A tryptophan on a helix, flanked by leucines and charged side chains, marked the binding site on this target, a GINS subunit domain-containing protein from Thermoprotei. The binder was a nanobody, numbered here sequentially along its chain, as is the target. All structures and changes in binding came from computation, and none was measured.

Target sequence: MVLPLEAYLRLVKARRLMGSVRVLALRDLGRLPVDREWIEVRRGDEVSLPLWLALELSRRGYVELREGGLRDAELHRYHLLERGSKGGKLAEVREDVYLVAGLALGRLYREGSGESLVRADRMRSVLANLLDMRLGKLVNAVVSVGDRQPSEVTSVLEEMLLFKFLRRALEAWRSSVLGYAELWSR

Starting nanobody: QVQLVESGGGLVQAGGSLRLSCTASGYTGIIDVMAWYRQAPGKERELVAAITSSGLTAYADSVKGRFTISRDNTKNTVSLQMDSLKPEDTAVYYCNAMIFDDDNPRVSTFWGQGTQVTVSS

Here is the predicted structure of the unmutated complex.
Amino acid sequence: MVLPLEAYLRLVKARRLMGSVRVLALRDLGRLPVDREWIEVRRGDEVSLPLWLALELSRRGYVELREGGLRDAELHRYHLLERGSKGGKLAEVREDVYLVAGLALGRLYREGSGESLVRADRMRSVLANLLDMRLGKLVNAVVSVGDRQPSEVTSVLEEMLLFKFLRRALEAWRSSVLGYAELWSR
Amino acid sequence: QVQLVESGGGLVQAGGSLRLSCTASGYTGIIDVMAWYRQAPGKERELVAAITSSGLTAYADSVKGRFTISRDNTKNTVSLQMDSLKPEDTAVYYCNAMIFDDDNPRVSTFWGQGTQVTVSS
Repeated sequence: MVLPLEAYLRLVKARRLMGSVRVLALRDLGRLPVDREWIEVRRGDEVSLPLWLALELSRRGYVELREGGLRDAELHRYHLLERGSKGGKLAEVREDVYLVAGLALGRLYREGSGESLVRADRMRSVLANLLDMRLGKLVNAVVSVGDRQPSEVTSVLEEMLLFKFLRRALEAWRSSVLGYAELWSR
Repeated sequence: QVQLVESGGGLVQAGGSLRLSCTASGYTGIIDVMAWYRQAPGKERELVAAITSSGLTAYADSVKGRFTISRDNTKNTVSLQMDSLKPEDTAVYYCNAMIFDDDNPRVSTFWGQGTQVTVSS
């Protein structure tokens, strides 16, 4: 890994933004260039668009995202599974859990009603607790002796990347502090 | 009438860098999406990178980590910094703009004439 963690996380975000999401067209959009193809989109059509385009069109009221976020029940289920998981293992969650949780929160903030903001606050709290539990387990997996691959620890891409960086940093740190024995070498 | 003018193409050795630039004229507002597409001989035109007026960026997998898209909204200019170039990046690169006009239900799409990028082995 030759780049800072932030640079790799921007690459993960870029990959997420290229993913497909279903949208409902609220207007006749005309022909849209979607990667290698052109699609004709009429009012009432349900089509797949890359997320980066879907979000921009949604901001302007051209589309409505049909599948763009994590449901409250799904998030609570992940929280329960994580809390109940023994042996320090990370519970199985969607590979894109952070993306879909962020989309759900963003939608509630944009709705802006008192009810939506209360739901967002509750969702944010549950997500923060889930994140803290998973982070603790991820760090413990990094410090464990062994050659486990990131994919053996988690299916979440952002966490695999963090695991790799922490392992590399820990290896360098251990090498340095254990290397003081060399000061007595001839 | 919106016109897109690309610049910065050329011949470069593998591992080298180029910076493409595209300026939109004939529009007084902020352009909602600016993007770079490319087309290699015998291949379909494909998205390389896109940037929205809200600052979202997207990249094709083949260029991720090597290319950086940026924009200057005050000049309606989009740039593509291309580093670590490979022969596979050889193509005509096209500037693309999309305008979401409240007075027009359809998305308005504009294309530049293209600029050649050639990466030699």

At the start, the nanobody's CDR1 and CDR2 loops gathered around the target's Trp52 and Glu56, while CDR3 stretched from Arg60 and Tyr62 to a strand bearing Leu29 and Pro33. Each variant was built on the running best and compared with it.

## Variant 1: position 109

The T109V variant's affinity was estimated to be higher than that of the starting design. Both side chains at this CDR3 position rested against the target's Pro33. Valine keeps threonine's branched shape but trades a hydroxyl for a methyl, which probably suited the nonpolar proline ring. T109V was carried forward.

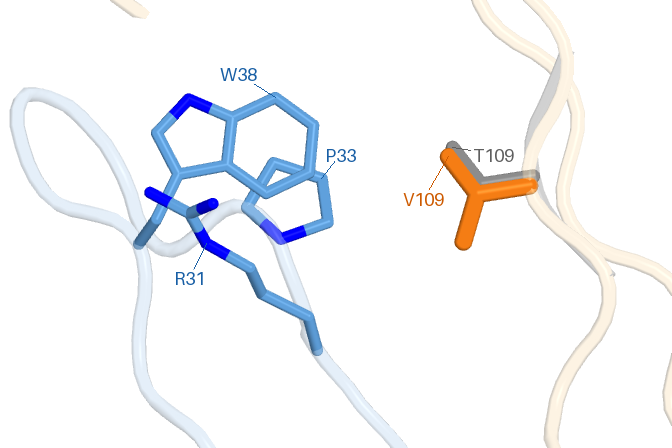
T109V near the target's Arg31, Pro33 and Trp38, with the old side chain gray, the new one orange and target residues blue. These views use one predicted model apiece and draw its polar contacts as dashes; the description keeps to bonds found in a majority of the models.

## Variant 2: positions 53, 99 and 106

With S53V, I99V and R106Y in place, the nanobody was predicted to bind better. In CDR3, Arg106 had formed a salt bridge with the target's Glu40 and lain against Leu29 and Gly30. Tyr106 instead leaned on Arg27 and Tyr62 and paired its backbone with Asp28, which the binder's Asn104 now also hydrogen-bonded.

In CDR2, Val53 gave up serine's hydrogen bond to the target's Glu56, while position 99 had no lasting contact before or after. The reseated CDR3 may have helped, but the credit could not be divided. All three replacements were kept.

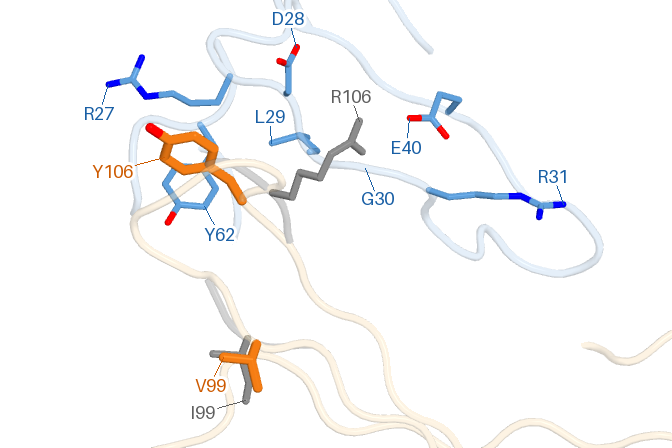
R106Y and I99V, shown with the target's Arg27, Asp28, Glu40 and Tyr62.

## Variant 3: positions 53, 102 and 106

Together, V53L, D102E and Y106T were computed to be roughly neutral for affinity. Leu53, like valine, only grazed the target's Glu56. The longer Glu102 moved a CDR3 salt bridge from the target's Arg60 to Arg27. Thr106 preserved tyrosine's contacts and added a hydrogen bond to the target's Asp28 backbone, suggesting that a ring was dispensable here. The running best stood.

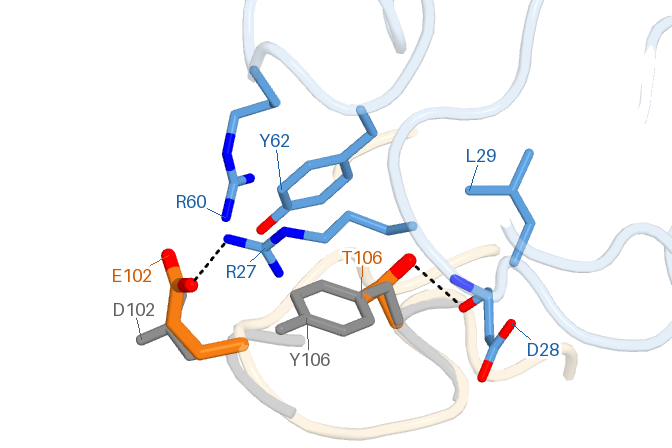
Y106T and D102E beside the target's Arg27, Asp28, Arg60 and Tyr62.

## Variant 4: positions 33 and 57

Once V33S and T57I were made, the binder was expected to grip more tightly. Ser33 in CDR1 still touched the target's Trp52, as valine had. Ile57 in CDR2 skimmed Leu17, much like threonine, and also Ala14.

The larger changes lay elsewhere. The binder's Leu56 and Ala58 gained packing against the target's Leu17, and its Tyr59 against Leu11, while framework contacts with the target's Asp35 and Arg36 were lost. A small shift toward the hydrophobic helix could explain the gain, though neither replacement was tested alone. Both were carried forward.

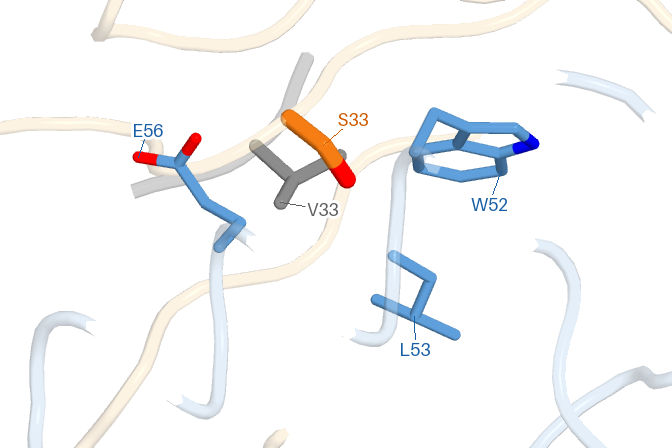
V33S with the target's Trp52, Leu53 and Glu56.

## Variant 5: positions 50, 104 and 105

The modelled effect of A50L, N104K and P105Y on target engagement was a large reduction, and the nanobody adopted a different pose. Ala50 in CDR2 had sat against the target's Trp52, whereas Leu50 met Gly114 and Leu117. In CDR3, Lys104 lost asparagine's hydrogen bond to the target's Asp28, and Tyr105 lay on Asp72, Ala73 and His76, away from the strand that proline had brushed. Crowding at the tryptophan or a loosened loop might have been responsible. The variant was dropped.

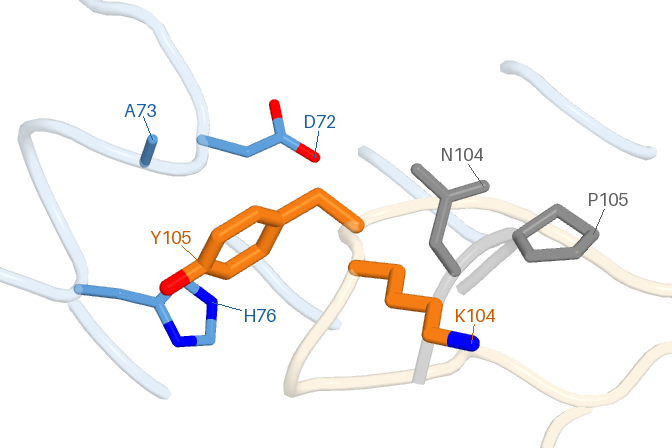
P105Y and N104K near the target's Asp72, Ala73 and His76, with the old binder laid onto the new pose.

## Variant 6: position 98

As a result of M98R, much predicted affinity was lost, and no reliable pose emerged. Met98 in CDR3 had nestled against the target's Pro33 and Leu53. Arginine would bring a charge to that greasy patch, a likely reason for the loss. Methionine stayed.

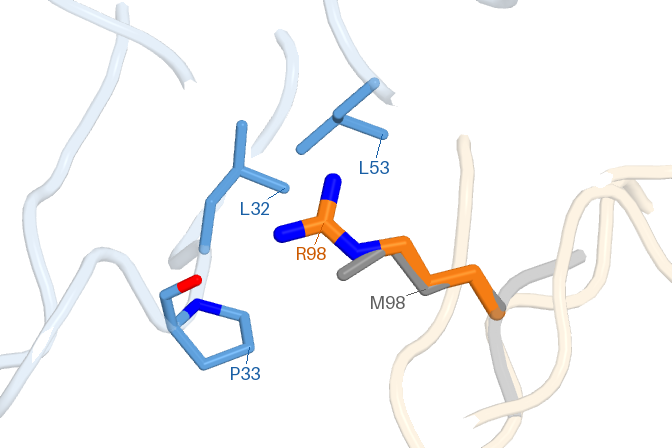
M98R laid onto the earlier pose, by the target's Leu32, Pro33 and Leu53.

## Variant 7: position 54

The S54R variant's affinity was estimated to be far below that of the running best. Ser54 in CDR2 had hydrogen-bonded to the target's Glu56 and touched Arg59. Arginine made a salt bridge with Glu56 but brought its positive charge close to Arg59, and the binder's Asn104 lost its hold on the target's Asp28. Repulsion and bulk may have outweighed the new ion pair. Serine was retained.

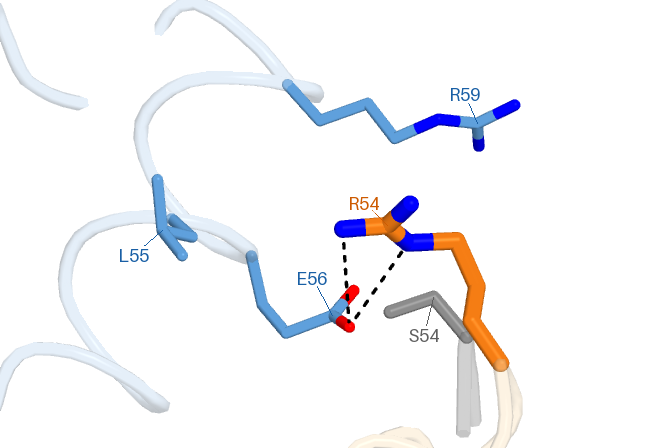
S54R next to the target's Leu55, Glu56 and Arg59.

## Variant 8: positions 52 and 56

With T52N and L56V in place, the nanobody was predicted to bind far worse, with no dependable pose. In CDR2, Thr52 had lain against the target's Trp52 while hydrogen-bonding to Glu56, and Leu56 had reached the target's Leu17 and Leu55. Asparagine lacks threonine's methyl and valine is shorter than leucine, so either could have weakened the packing. Neither was kept.

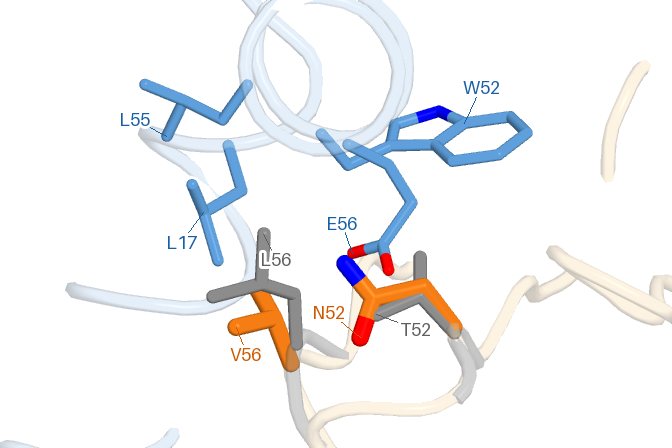
L56V and T52N laid onto the earlier pose, with the target's Leu17, Trp52, Leu55 and Glu56.

## Variant 9: positions 53 and 100

The V53Q and F100Y replacements sharply reduced computed affinity and left the pose uncertain. Val53 had made little contact, but Phe100 in CDR3 had sat among the target's Glu56, Leu57, Arg60 and Tyr62. An added hydroxyl may not have fitted there, although the glutamine could not be cleared of blame. Both were discarded.

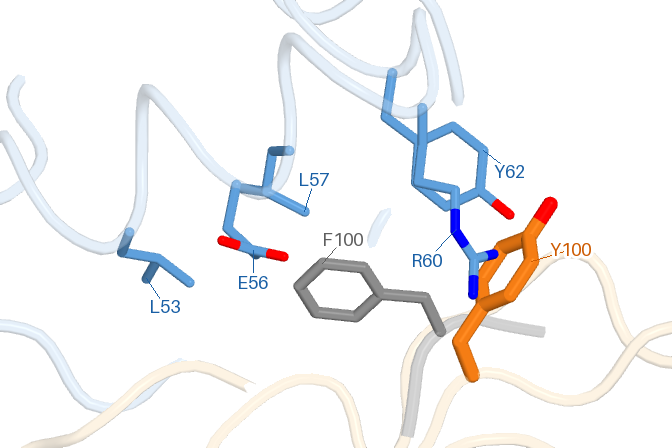
F100Y laid onto the earlier pose, among the target's Glu56, Leu57, Arg60 and Tyr62.

## Variant 10: positions 32 and 100

Once D32Q and F100Y were made, the binder was expected to hold much more loosely, and it could not be placed with confidence. Asp32 in CDR1 had formed a salt bridge with the target's Arg60, which neutral glutamine cannot do. Tyrosine again replaced the closely surrounded Phe100, so there were two plausible causes. The running best remained.

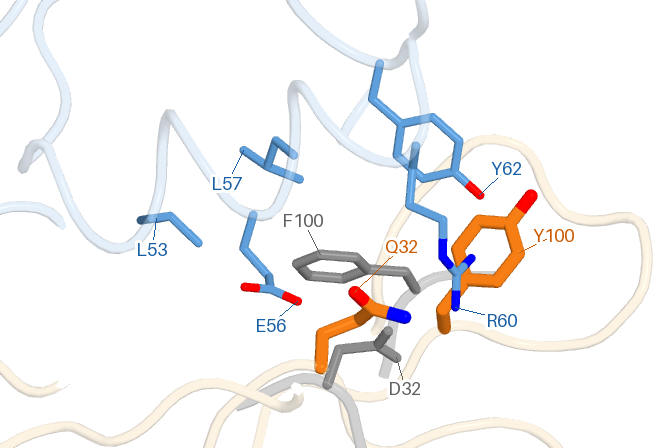
F100Y and D32Q laid onto the earlier pose, near the target's Glu56, Leu57, Arg60 and Tyr62.

## Variant 11: position 102

Modelled engagement fell steeply with D102F, and no convincing pose was found. In the running best, Asp102 in CDR3 hydrogen-bonded to the target's Tyr62. Phenylalanine cannot make that bond. Since glutamate had been tolerated in variant 3, an acidic side chain seemed to suit this arginine-bordered spot. Aspartate stayed.

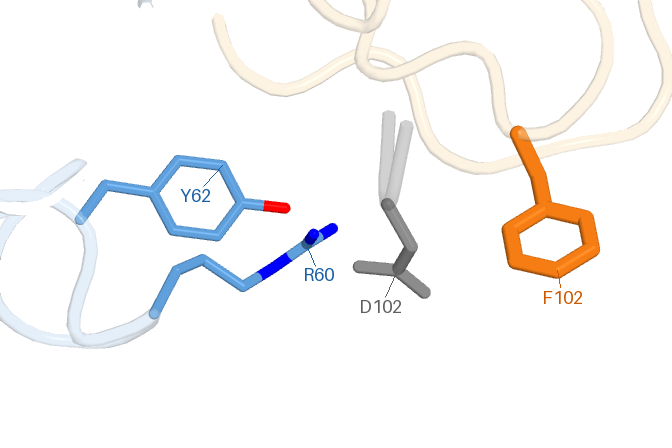
D102F laid onto the earlier pose, beside the target's Arg60 and Tyr62.

## Variant 12: positions 33, 50 and 106

S33L, A50F and Y106W together cost a great deal of predicted affinity and gave no trustworthy pose. The binder's small Ser33 and Ala50 had both touched the target's Trp52, and its Tyr106 had rested on Arg27, Asp28 and Tyr62. All three grew larger. Crowding around the target's tryptophan would agree with variant 5, but no replacement was isolated, and none was kept.

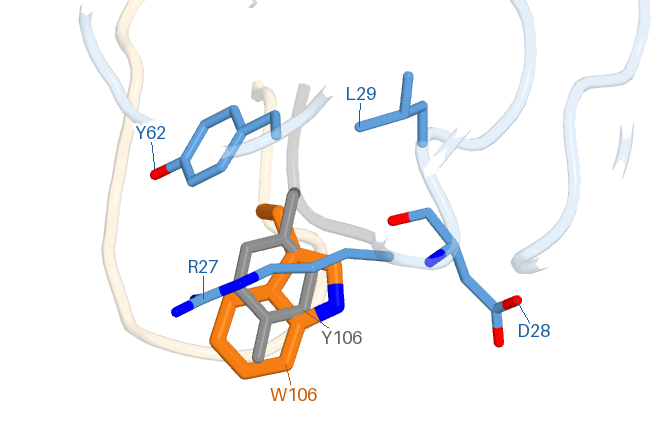
Y106W with the target's Arg27, Asp28, Leu29 and Tyr62.

## Variant 13: positions 32 and 102

The affinity of the variant with D32N and D102W was estimated to be much lower, and its pose was unresolved. The replacements removed the binder's acidic partners for the target's Arg60 and Tyr62. The loss fitted the earlier one with phenylalanine at 102, so it said little about Asn32 itself. Both aspartates were retained.

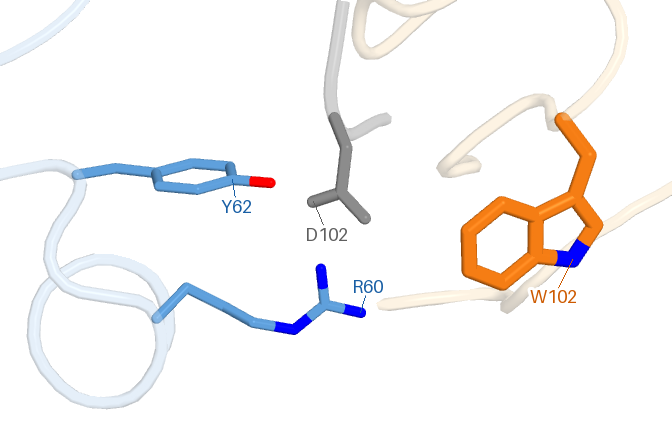
D102W laid onto the earlier pose, near the target's Arg60 and Tyr62.

## Variant 14: positions 54, 56 and 100

With S54A, L56F and F100Y in place, predicted binding was far poorer, again without a firm pose. Ala54 lacked the hydroxyl that had bonded to the target's Glu56, and Phe56 put a ring where leucine had fitted against Leu17 and Leu55. Every variant carrying Tyr100 had fared badly, which cast suspicion on it, though it never appeared alone. The variant was set aside.

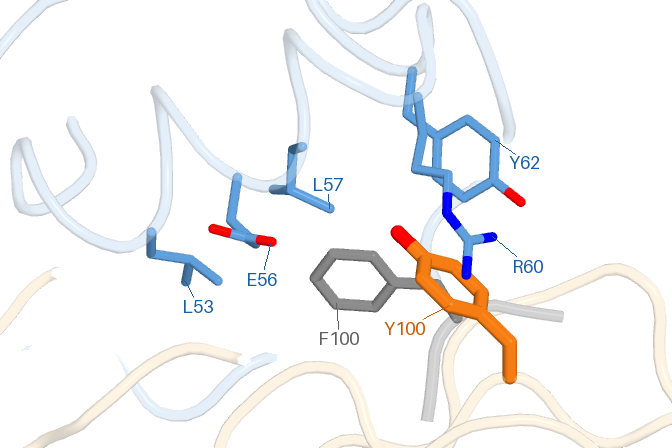
F100Y laid onto the earlier pose, with the target's Leu53, Glu56, Leu57, Arg60 and Tyr62.

## Variant 15: position 106

The Y106R replacement was computed to leave affinity about unchanged. Restoring the original arginine exchanged tyrosine's packing and backbone pairing with the target's Asp28 for glancing contacts with Asp28, Leu29, Gly30 and Tyr62. The contacts did not explain why this cost so little, but the result cautioned against crediting tyrosine alone for variant 2. Tyr106 stayed in the running best.

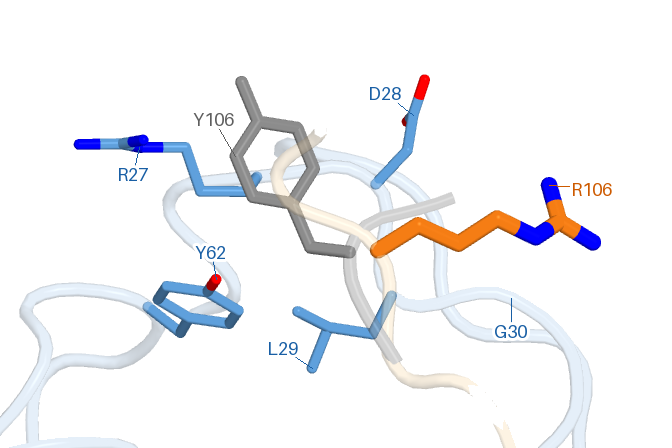
Y106R alongside the target's Arg27, Asp28, Leu29, Gly30 and Tyr62.

## Variant 16: positions 58, 106 and 109

Once A58E, Y106L and V109T were made, the expected grip was much weaker, and no credible pose remained. Ala58 in CDR2 had sat against the target's Leu17, Met18 and Trp52, an unpromising place for a charge. Thr109 undid the earlier gain at the target's Pro33, while Leu106 altered a position that had seemed permissive. Glutamate was a plausible but unproven main cause. None was carried forward.

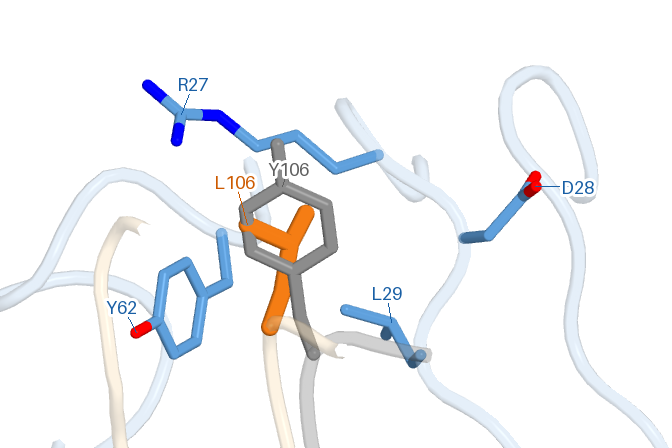
Y106L by the target's Arg27, Asp28, Leu29 and Tyr62.

## Variant 17: position 52

The modelled effect of T52F was a severe drop in engagement, with no assured pose. Phenylalanine removed the hydroxyl through which the binder's Thr52 bonded to the target's Glu56, and added bulk against Trp52. Together with variant 8, this suggested a need for threonine's particular size and shape. Threonine was kept.

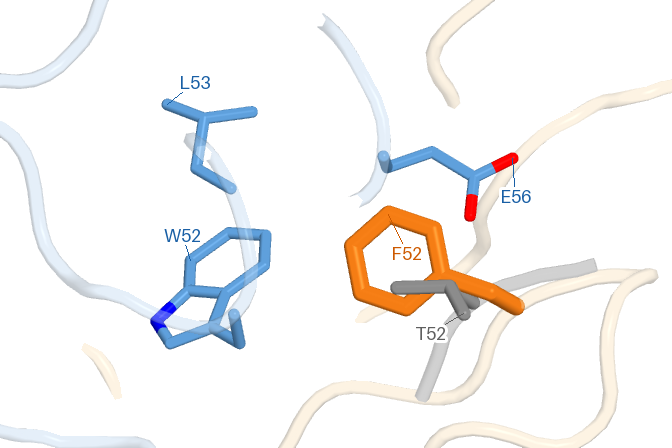
T52F with the target's Trp52, Leu53 and Glu56.

## Variant 18: positions 54 and 58

As a result of S54R and A58V, predicted affinity was lost. Arg54 again paired with the target's Glu56 while approaching Arg59. Val58 kept alanine's contacts with Leu17, Met18 and Trp52, but the binder's Ser33 and Leu47 slipped off that tryptophan. The loss was milder than with S54R alone, hinting that valine was tolerated at 58. Neither replacement was adopted.

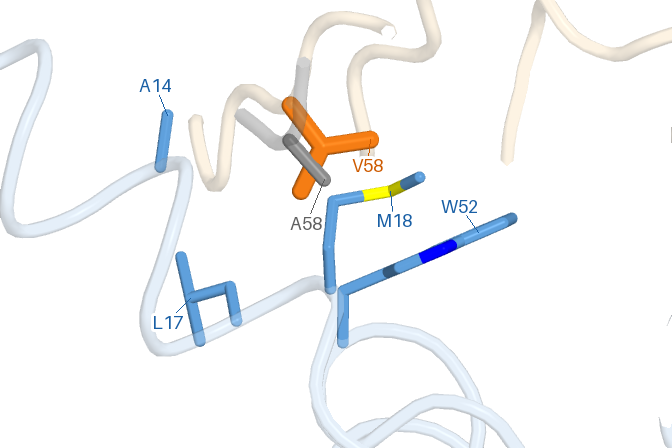
A58V among the target's Ala14, Leu17, Met18 and Trp52.

## The resulting design

Variant 4 was the best overall, combining V33S, S53V, T57I, I99V, R106Y and T109V. It had a confidently modelled interface and was predicted to bind far better than the start.

Final sequence: QVQLVESGGGLVQAGGSLRLSCTASGYTGIIDSMAWYRQAPGKERELVAAITVSGLIAYADSVKGRFTISRDNTKNTVSLQMDSLKPEDTAVYYCNAMVFDDDNPYVSVFWGQGTQVTVSS

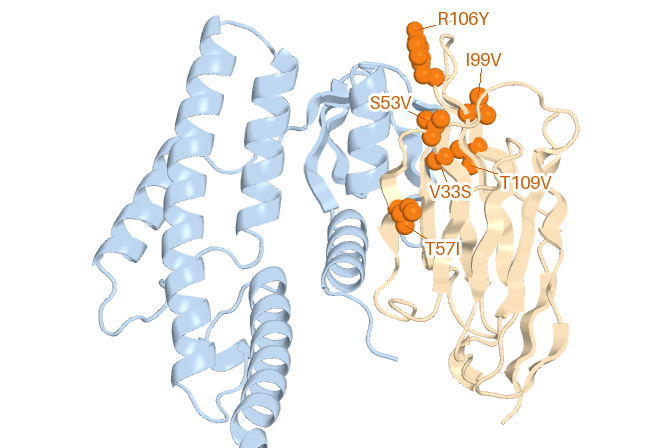
The whole final complex, with the target pale blue, the binder pale orange and side chains that differ from the start as orange spheres.

## What the target wanted

Around the target's Trp52, the predictions favored compact binder residues: Ser33, Ala50, Thr52 and Ala58. They also favored nonpolar side chains on nonpolar surfaces, with the binder's Leu56 against Leu17 and Leu55, Met98 and Val109 against Pro33, and Phe100 between Leu57 and Tyr62. Single replacements supported the choices at 52, 98 and 109, while the others rested on combined changes.

On the polar side, they favored small hydroxyl-bearing residues at binder positions 52 and 54 facing the target's Glu56, an acidic residue at 102 and, less certainly, Asp32 opposite Arg60. Binder position 106 accepted tyrosine, threonine or arginine. The changes to avoid, by these predictions, were extra bulk against the tryptophan, charges in the hydrophobic patches, aromatic rings at 102, and arginine at 54, where a salt bridge came with a like-charged neighbor.